The target is the HPr-rel-A system PqqD family peptide chaperone from Actinomycetota.

Target sequence: MDERHPETPERSGEVWVRRETERVAVYVPATGQLHALNASALAIWELCDGMTTIDEMIRAVAELTDAGLEQAERDVVRTLDELAERGLVER

Starting nanobody, numbered sequentially along the chain: DVQLVESGGGLVNPGGSLRLSCAASGRTSSRRVMGWFRQAPGKEREFVVAITPYYLIFDAVSLEGRFTISRDNAKNTVYLQINSLRPEDTAVYYCASARSRLTAGLLRPAGYDYWGQGTLVTVSS

All structures and outcomes below are computed rather than measured, and come from assessing the interface in predicted complexes.

## Design 1

Y54N, in CDR2, makes a far poorer predicted binder than the starting nanobody. Binder Y54 lies against target R11, V17, W45 and E46 and hydrogen-bonds to R11. With asparagine, the complex cannot be modelled reliably. The short amide can still form hydrogen bonds, but probably lacks the reach and broad surface of the ring.

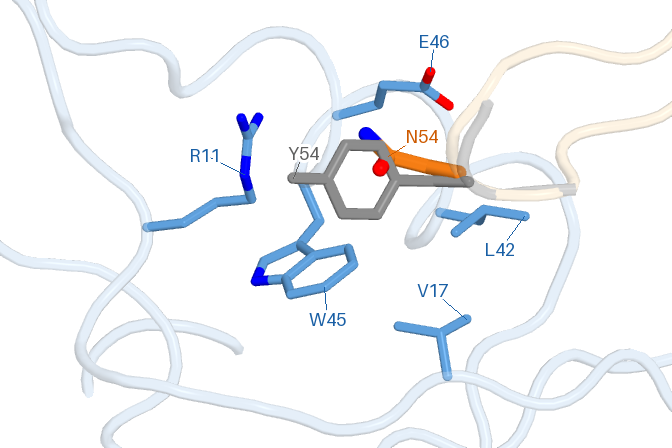
Y54N overlaid on the earlier pose near target R11, V17, W45 and E46, with the old side chain gray, the new one orange and target residues blue. Throughout, dashed lines are the polar contacts of just the one model drawn; the text follows the consensus of the predictions, so the two can differ.

## Design 2

The CDR3 pair L102V/T103V underperforms the starting nanobody in silico by a wide margin. Binder L102 rests on helical target residues A43, E46 and L47, while T103 only grazes target L64. The variant has no dependable placement. Valine may be too short at 102, although the loss of the hydroxyl at 103 could also contribute.

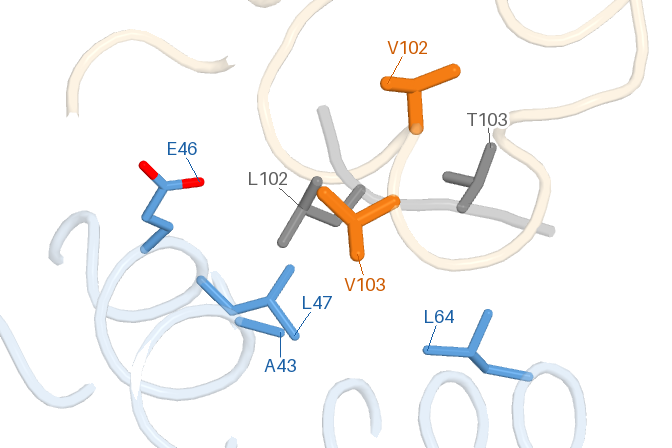
L102V/T103V beside target A43, E46, L47 and L64.

## Design 3

T103S/A104K, also in CDR3, outperforms the starting nanobody in silico and is carried forward. Binder A104 touched target E63. Lysine extends along E63 and L64, hydrogen-bonds to the E63 backbone and forms a salt bridge with target D66, while binder S103 remains peripheral. A long, positive side chain plausibly suits this acidic patch, but neither mutation is tested alone.

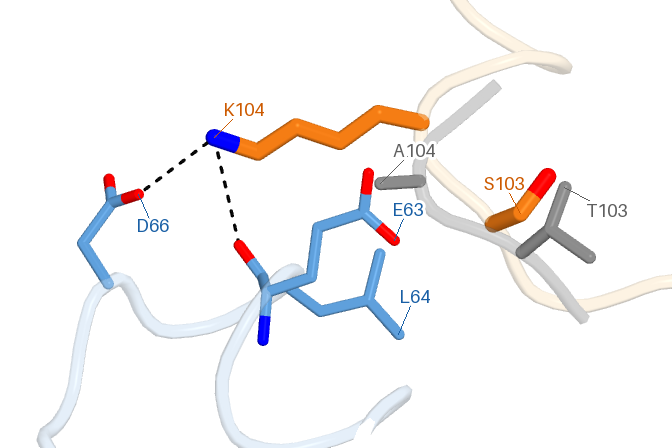
T103S/A104K with target E63, L64 and D66.

## Design 4

Adding S100R/L102I in CDR3 gives a better predicted binder than design 3, and both mutations are kept. Binder S100 brushed target E46, and the arginine makes no lasting contact. At binder 102, leucine lay against target A43 and L47, whereas isoleucine meets A43 and E46.

The unchanged binder R101 now leans on target L47, hydrogen-bonds to target T52 and forms a salt bridge with target E56. The benefit may therefore be indirect, with either mutation or both helping to orient this neighbour.

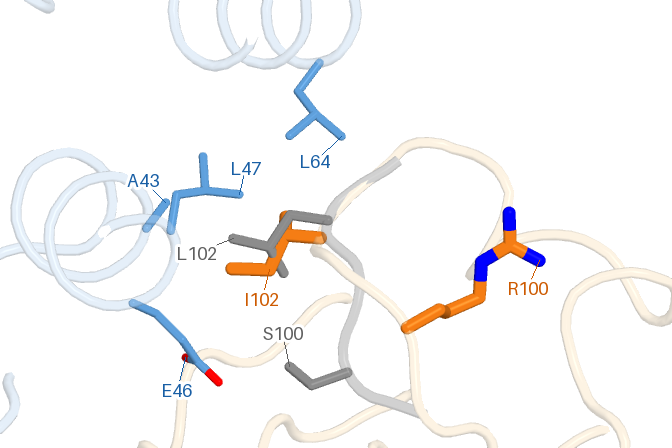
S100R/L102I near target A43, E46, L47 and L64.

## Design 5

With Y55T in CDR2, the nanobody is a much poorer predicted binder than design 4, the best design so far. Binder Y55 covers target strand residues V17 and R19 and makes a backbone hydrogen bond with R19. Threonine leaves the binding mode uncertain. It could make the same backbone bond, so the likelier problem is its smaller nonpolar surface or its branching close to the backbone.

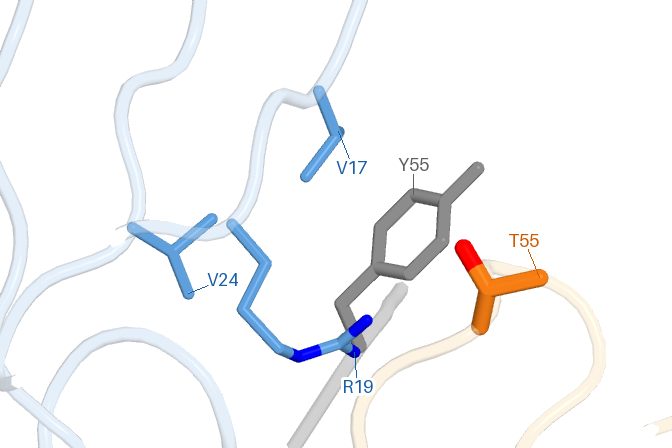
Y55T next to target V17, R19 and V24.

## Design 6

L56Y/I57V, in CDR2, strongly underperforms design 4 in silico. Binder L56 sits against target A39, L42 and A43, and binder I57 against target R19. No reliable complex emerges for the variant. Tyrosine may be too bulky for that small hydrophobic patch, and valine offers R19 less surface, but the two effects cannot be separated.

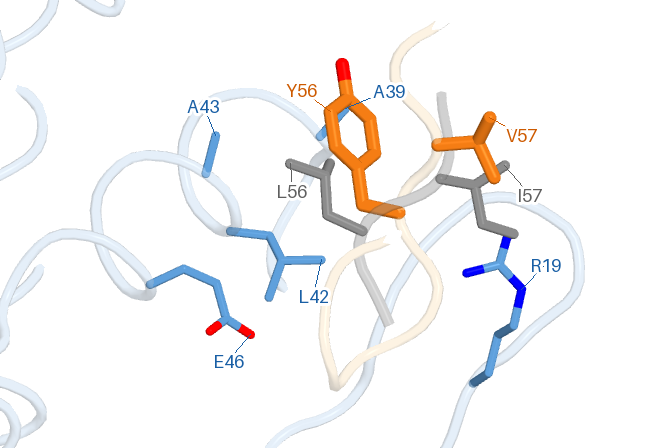
L56Y/I57V among target R19, A39, L42, A43 and E46.

## Design 7

The CDR2 combination T52R/Y54N is a far poorer predicted binder than design 4. Binder T52 hydrogen-bonds to target E46, and binder Y54 adds a backbone hydrogen bond with E46 to the contacts described in design 1. The variant cannot be placed with confidence. Arginine complements glutamate in charge, yet does not rescue Y54N, which was already damaging alone. Its own effect remains unknown.

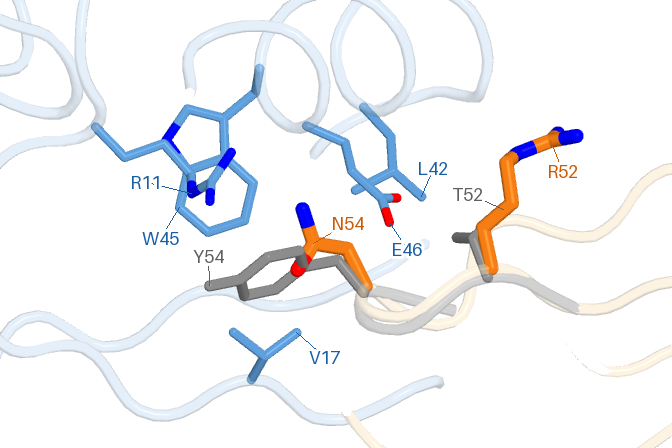
T52R/Y54N overlaid on the earlier pose, with target R11, V17, W45 and E46.

## Design 8

F58L, in CDR2, outperforms design 4 in silico and becomes the best design so far. Binder F58, which lay against target L64 in the starting nanobody, only skims it in design 4, and leucine has no persistent target contact. The improvement belongs to this single mutation, but the contacts do not explain it.

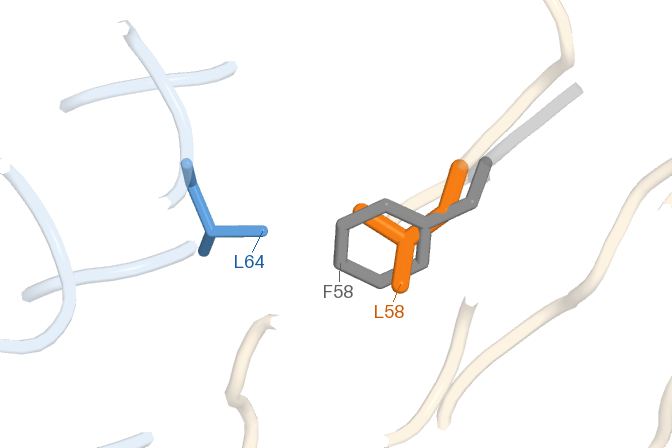
F58L beside target L64.

## Design 9

V33T/Y55L performs about as well as design 8 in silico and is not retained. Binder position 33, in CDR1, makes no sustained target contact with either residue. Binder L55 preserves the tyrosine's contacts with target V17 and R19, including the backbone hydrogen bond, and also reaches target R18. Meanwhile, binder Y54 loses its hydrogen bond to target R11. Set against Y55T, this suggests that position 55 needs a sizeable hydrophobic side chain, which need not be aromatic.

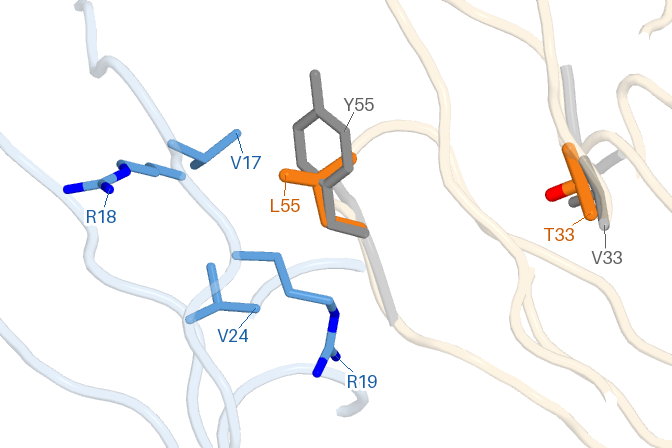
V33T/Y55L, shown with target V17, R18, R19 and V24.

## Design 10

Introducing R101W/S103P in CDR3 yields a much poorer predicted binder than design 8. Tryptophan lies against target A43, L47 and L64, but gives up the arginine's hydrogen bond to target T52 and salt bridge with target E56. At binder 103, a faint contact with target L64 gives way to faint ones with target T52, E56 and A60.

The nanobody also shifts on the target. Binder L58 reaches target L64 and binder R100 pairs with target D49, while binder I102 leaves target A43 and E46 and binder Y54 loses its bond to target R11. The new contacts apparently do not make up for those lost, and proline may also constrain the loop unfavorably.

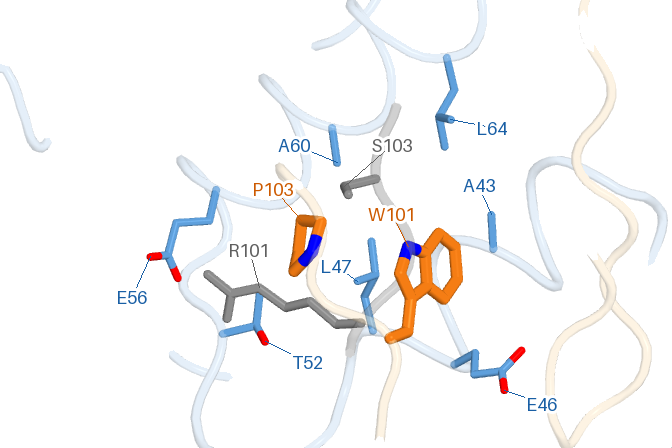
R101W/S103P with target A43, E46, L47, T52, E56, A60 and L64.

## Design 11

A98S/I102V, in CDR3, substantially underperforms design 8 in silico. Binder A98 has no stable target contact, whereas binder I102 spans target A43, E46 and L47. The variant's orientation is unresolved. As in design 2, valine may fill this site less well than leucine or isoleucine, although both designs carry another mutation.

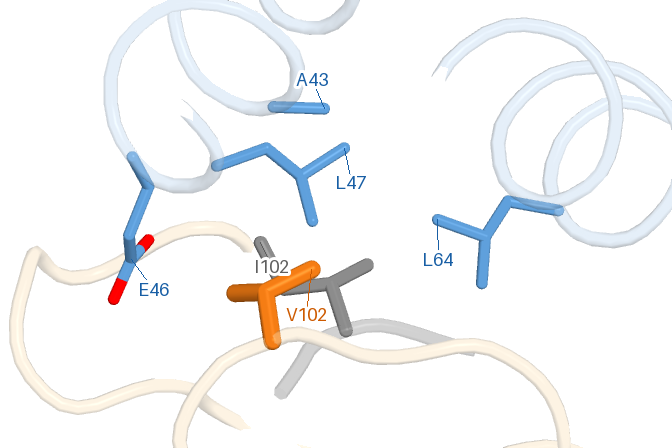
I102V against target A43, E46 and L47.

## Design 12

Y54W/R101S changes both CDR2 and CDR3 and is a far poorer predicted binder than design 8. Tryptophan replaces the tyrosine fitted against target R11, V17, W45 and E46, and serine replaces the arginine that bonds to target T52 and E56. No trustworthy complex results. The larger ring may fit badly, and serine has neither the charge nor the length of arginine; either could account for the decline.

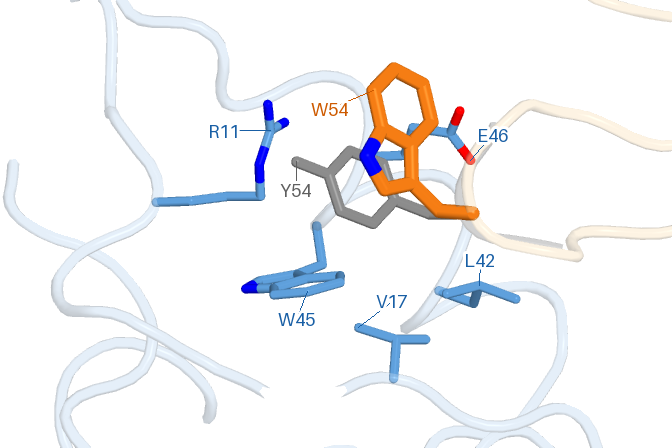
Y54W superimposed on the earlier pose beside target R11, V17, W45 and E46.

## Design 13

Y54W/R101K underperforms design 8 in silico by a large margin, again without a well-defined binding mode. Lysine keeps the charge that binder R101 presents to target E56, so charge alone does not rescue a design carrying W54. Tryptophan is the shared suspect, but lysine may also fail to reproduce arginine's simultaneous bonds to target T52 and E56.

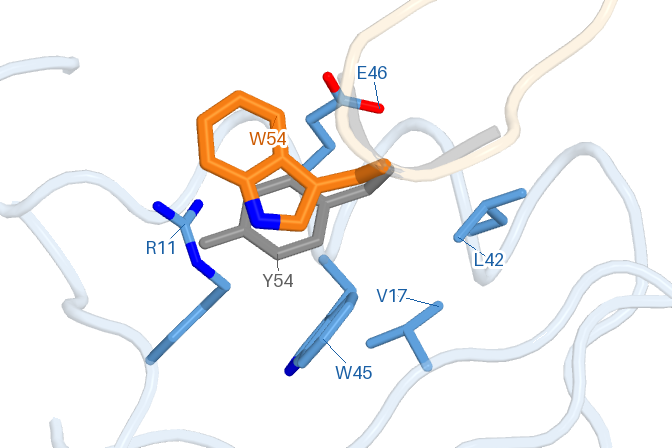
Y54W placed on the earlier pose among target R11, V17, L42, W45 and E46.

## Design 14

The pair Y55H/S103T makes a much poorer predicted binder than design 8. Binder Y55 covers target V17 and R19, while binder S103 just brushes target L64, and the variant cannot be positioned reliably. Because threonine at 103 is the starting residue, histidine is the likelier cause. It is aromatic but more polar than tyrosine or leucine, consistent with a preference for hydrophobic surface at 55.

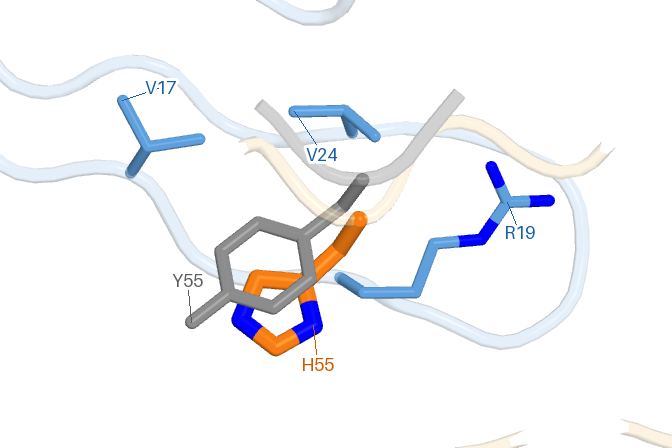
Y55H overlaid on the earlier pose near target V17, R19 and V24.

## Design 15

R101S/S103L, in CDR3, greatly underperforms design 8 in silico. Binder S101 keeps only a glancing contact with target L47 and loses the bonds to target T52 and E56. Binder L103 engages target L64 more fully than serine did, and binder T52 settles against target E46. However, binder L56 loses target A39, and binder I102 loses target A43 and E46. R101 may help hold the wider interface in place, although the larger residue at 103 could also disturb it.

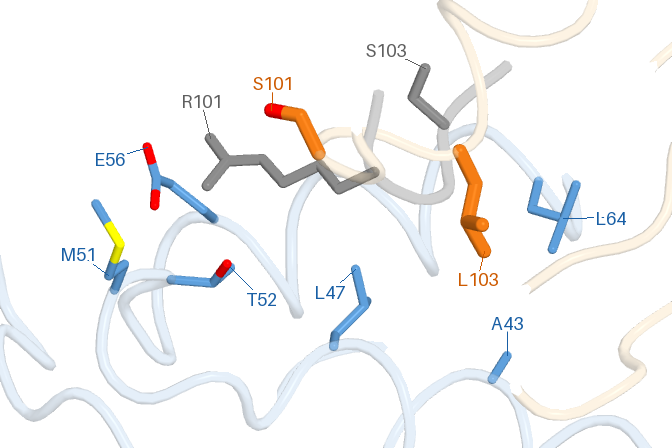
R101S/S103L with target A43, L47, T52, E56 and L64.

## Design 16

With P53G/L56E in CDR2, the nanobody is a far poorer predicted binder than design 8, and its placement is uncertain. Binder P53 makes only marginal contact with target E46, but glycine may loosen the loop. Glutamate at 56 would bring a negative charge to hydrophobic target A39, L42 and A43, close to the acidic E46. Both are plausible liabilities.

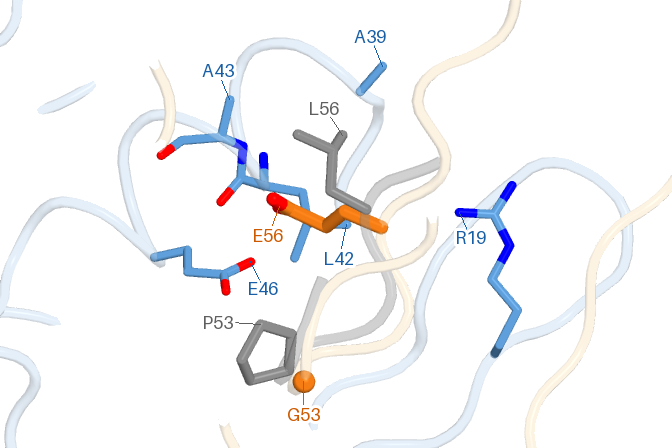
P53G/L56E superimposed on the earlier pose, with target A39, L42, A43 and E46.

## Design 17

L56V/I57V, in CDR2, heavily underperforms design 8 in silico and gives no dependable complex. Both side chains stay hydrophobic but shrink, which would leave less surface for target A39, L42 and A43 at binder 56 and for target R19 at binder 57. A close fit seems to matter, though I57V also appears in design 6 and could underlie both results.

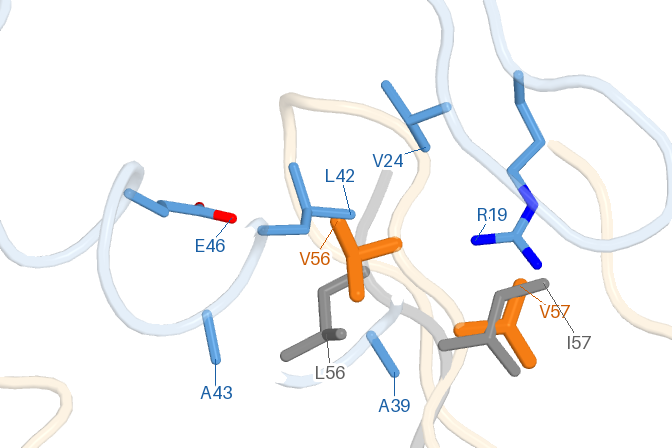
L56V/I57V laid over the earlier pose near target R19, A39, L42 and A43.

## Design 18

Y55E/I102M is a much poorer predicted binder than design 8, with no clear binding mode. Glutamate could in principle pair with target R19, but it removes the hydrophobic surface that binder Y55 offers target V17 and R19. Methionine is more flexible than the isoleucine resting on target A43, E46 and L47. The result fits the other substitutions at 55 and leaves methionine's own effect open.

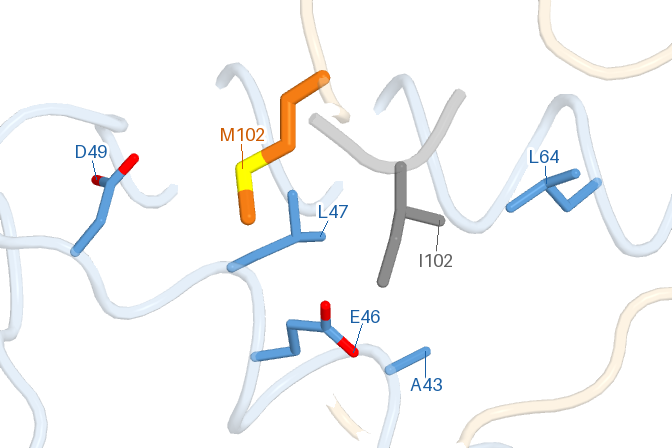
I102M overlaid on the earlier pose beside target A43, E46 and L47.

## Final design and target preferences

Design 8 is the best overall. It carries F58L/S100R/L102I/T103S/A104K, has a confidently modelled interface and is a far better predicted binder than the starting nanobody.

Final sequence: DVQLVESGGGLVNPGGSLRLSCAASGRTSSRRVMGWFRQAPGKEREFVVAITPYYLILDAVSLEGRFTISRDNAKNTVYLQINSLRPEDTAVYYCASARRRISKGLLRPAGYDYWGQGTLVTVSS

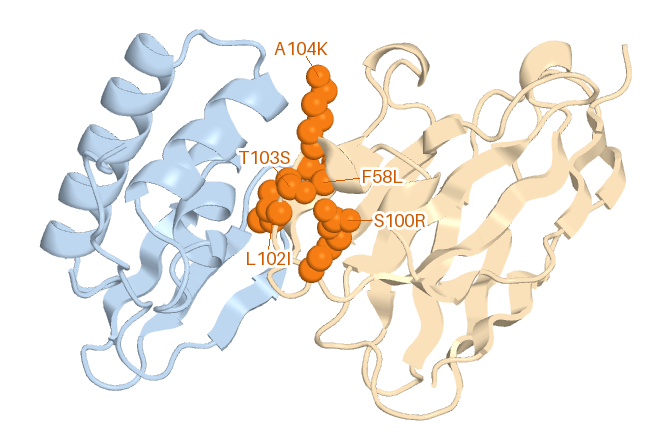
The final complex, with the target pale blue, the binder pale orange and side chains that differ from the start as orange spheres.

In CDR2, the predictions favor keeping binder T52 to hydrogen-bond with target E46, and tyrosine at 54 to span target R11, V17, W45 and E46. Position 55 suits a sizeable hydrophobic residue, tyrosine or leucine, over target V17 and R19. Binder L56 fits target A39, L42 and A43, and binder I57 rests on target R19. At 58, leucine is favored over phenylalanine despite making no lasting contact.

In CDR3, the predictions favor arginine at 101, linking target L47, T52 and E56, and isoleucine or leucine at 102 against target A43, E46 and L47. Lysine at 104 suits the region around target E63, although its salt bridge to D66 does not persist in the final model. Binder R100 and S103 arrive in favorable pairs but contribute little direct contact.

The predictions most clearly disfavor asparagine at 54 and threonine at 55. Paired mutations also argue, less directly, against tryptophan at 54, histidine or glutamate at 55, resizing or charging L56, shortening I57 or I102, and replacing R101. Overall, the modelled target favors closely fitted hydrophobic side chains, bordered by polar and basic residues that reach its glutamates.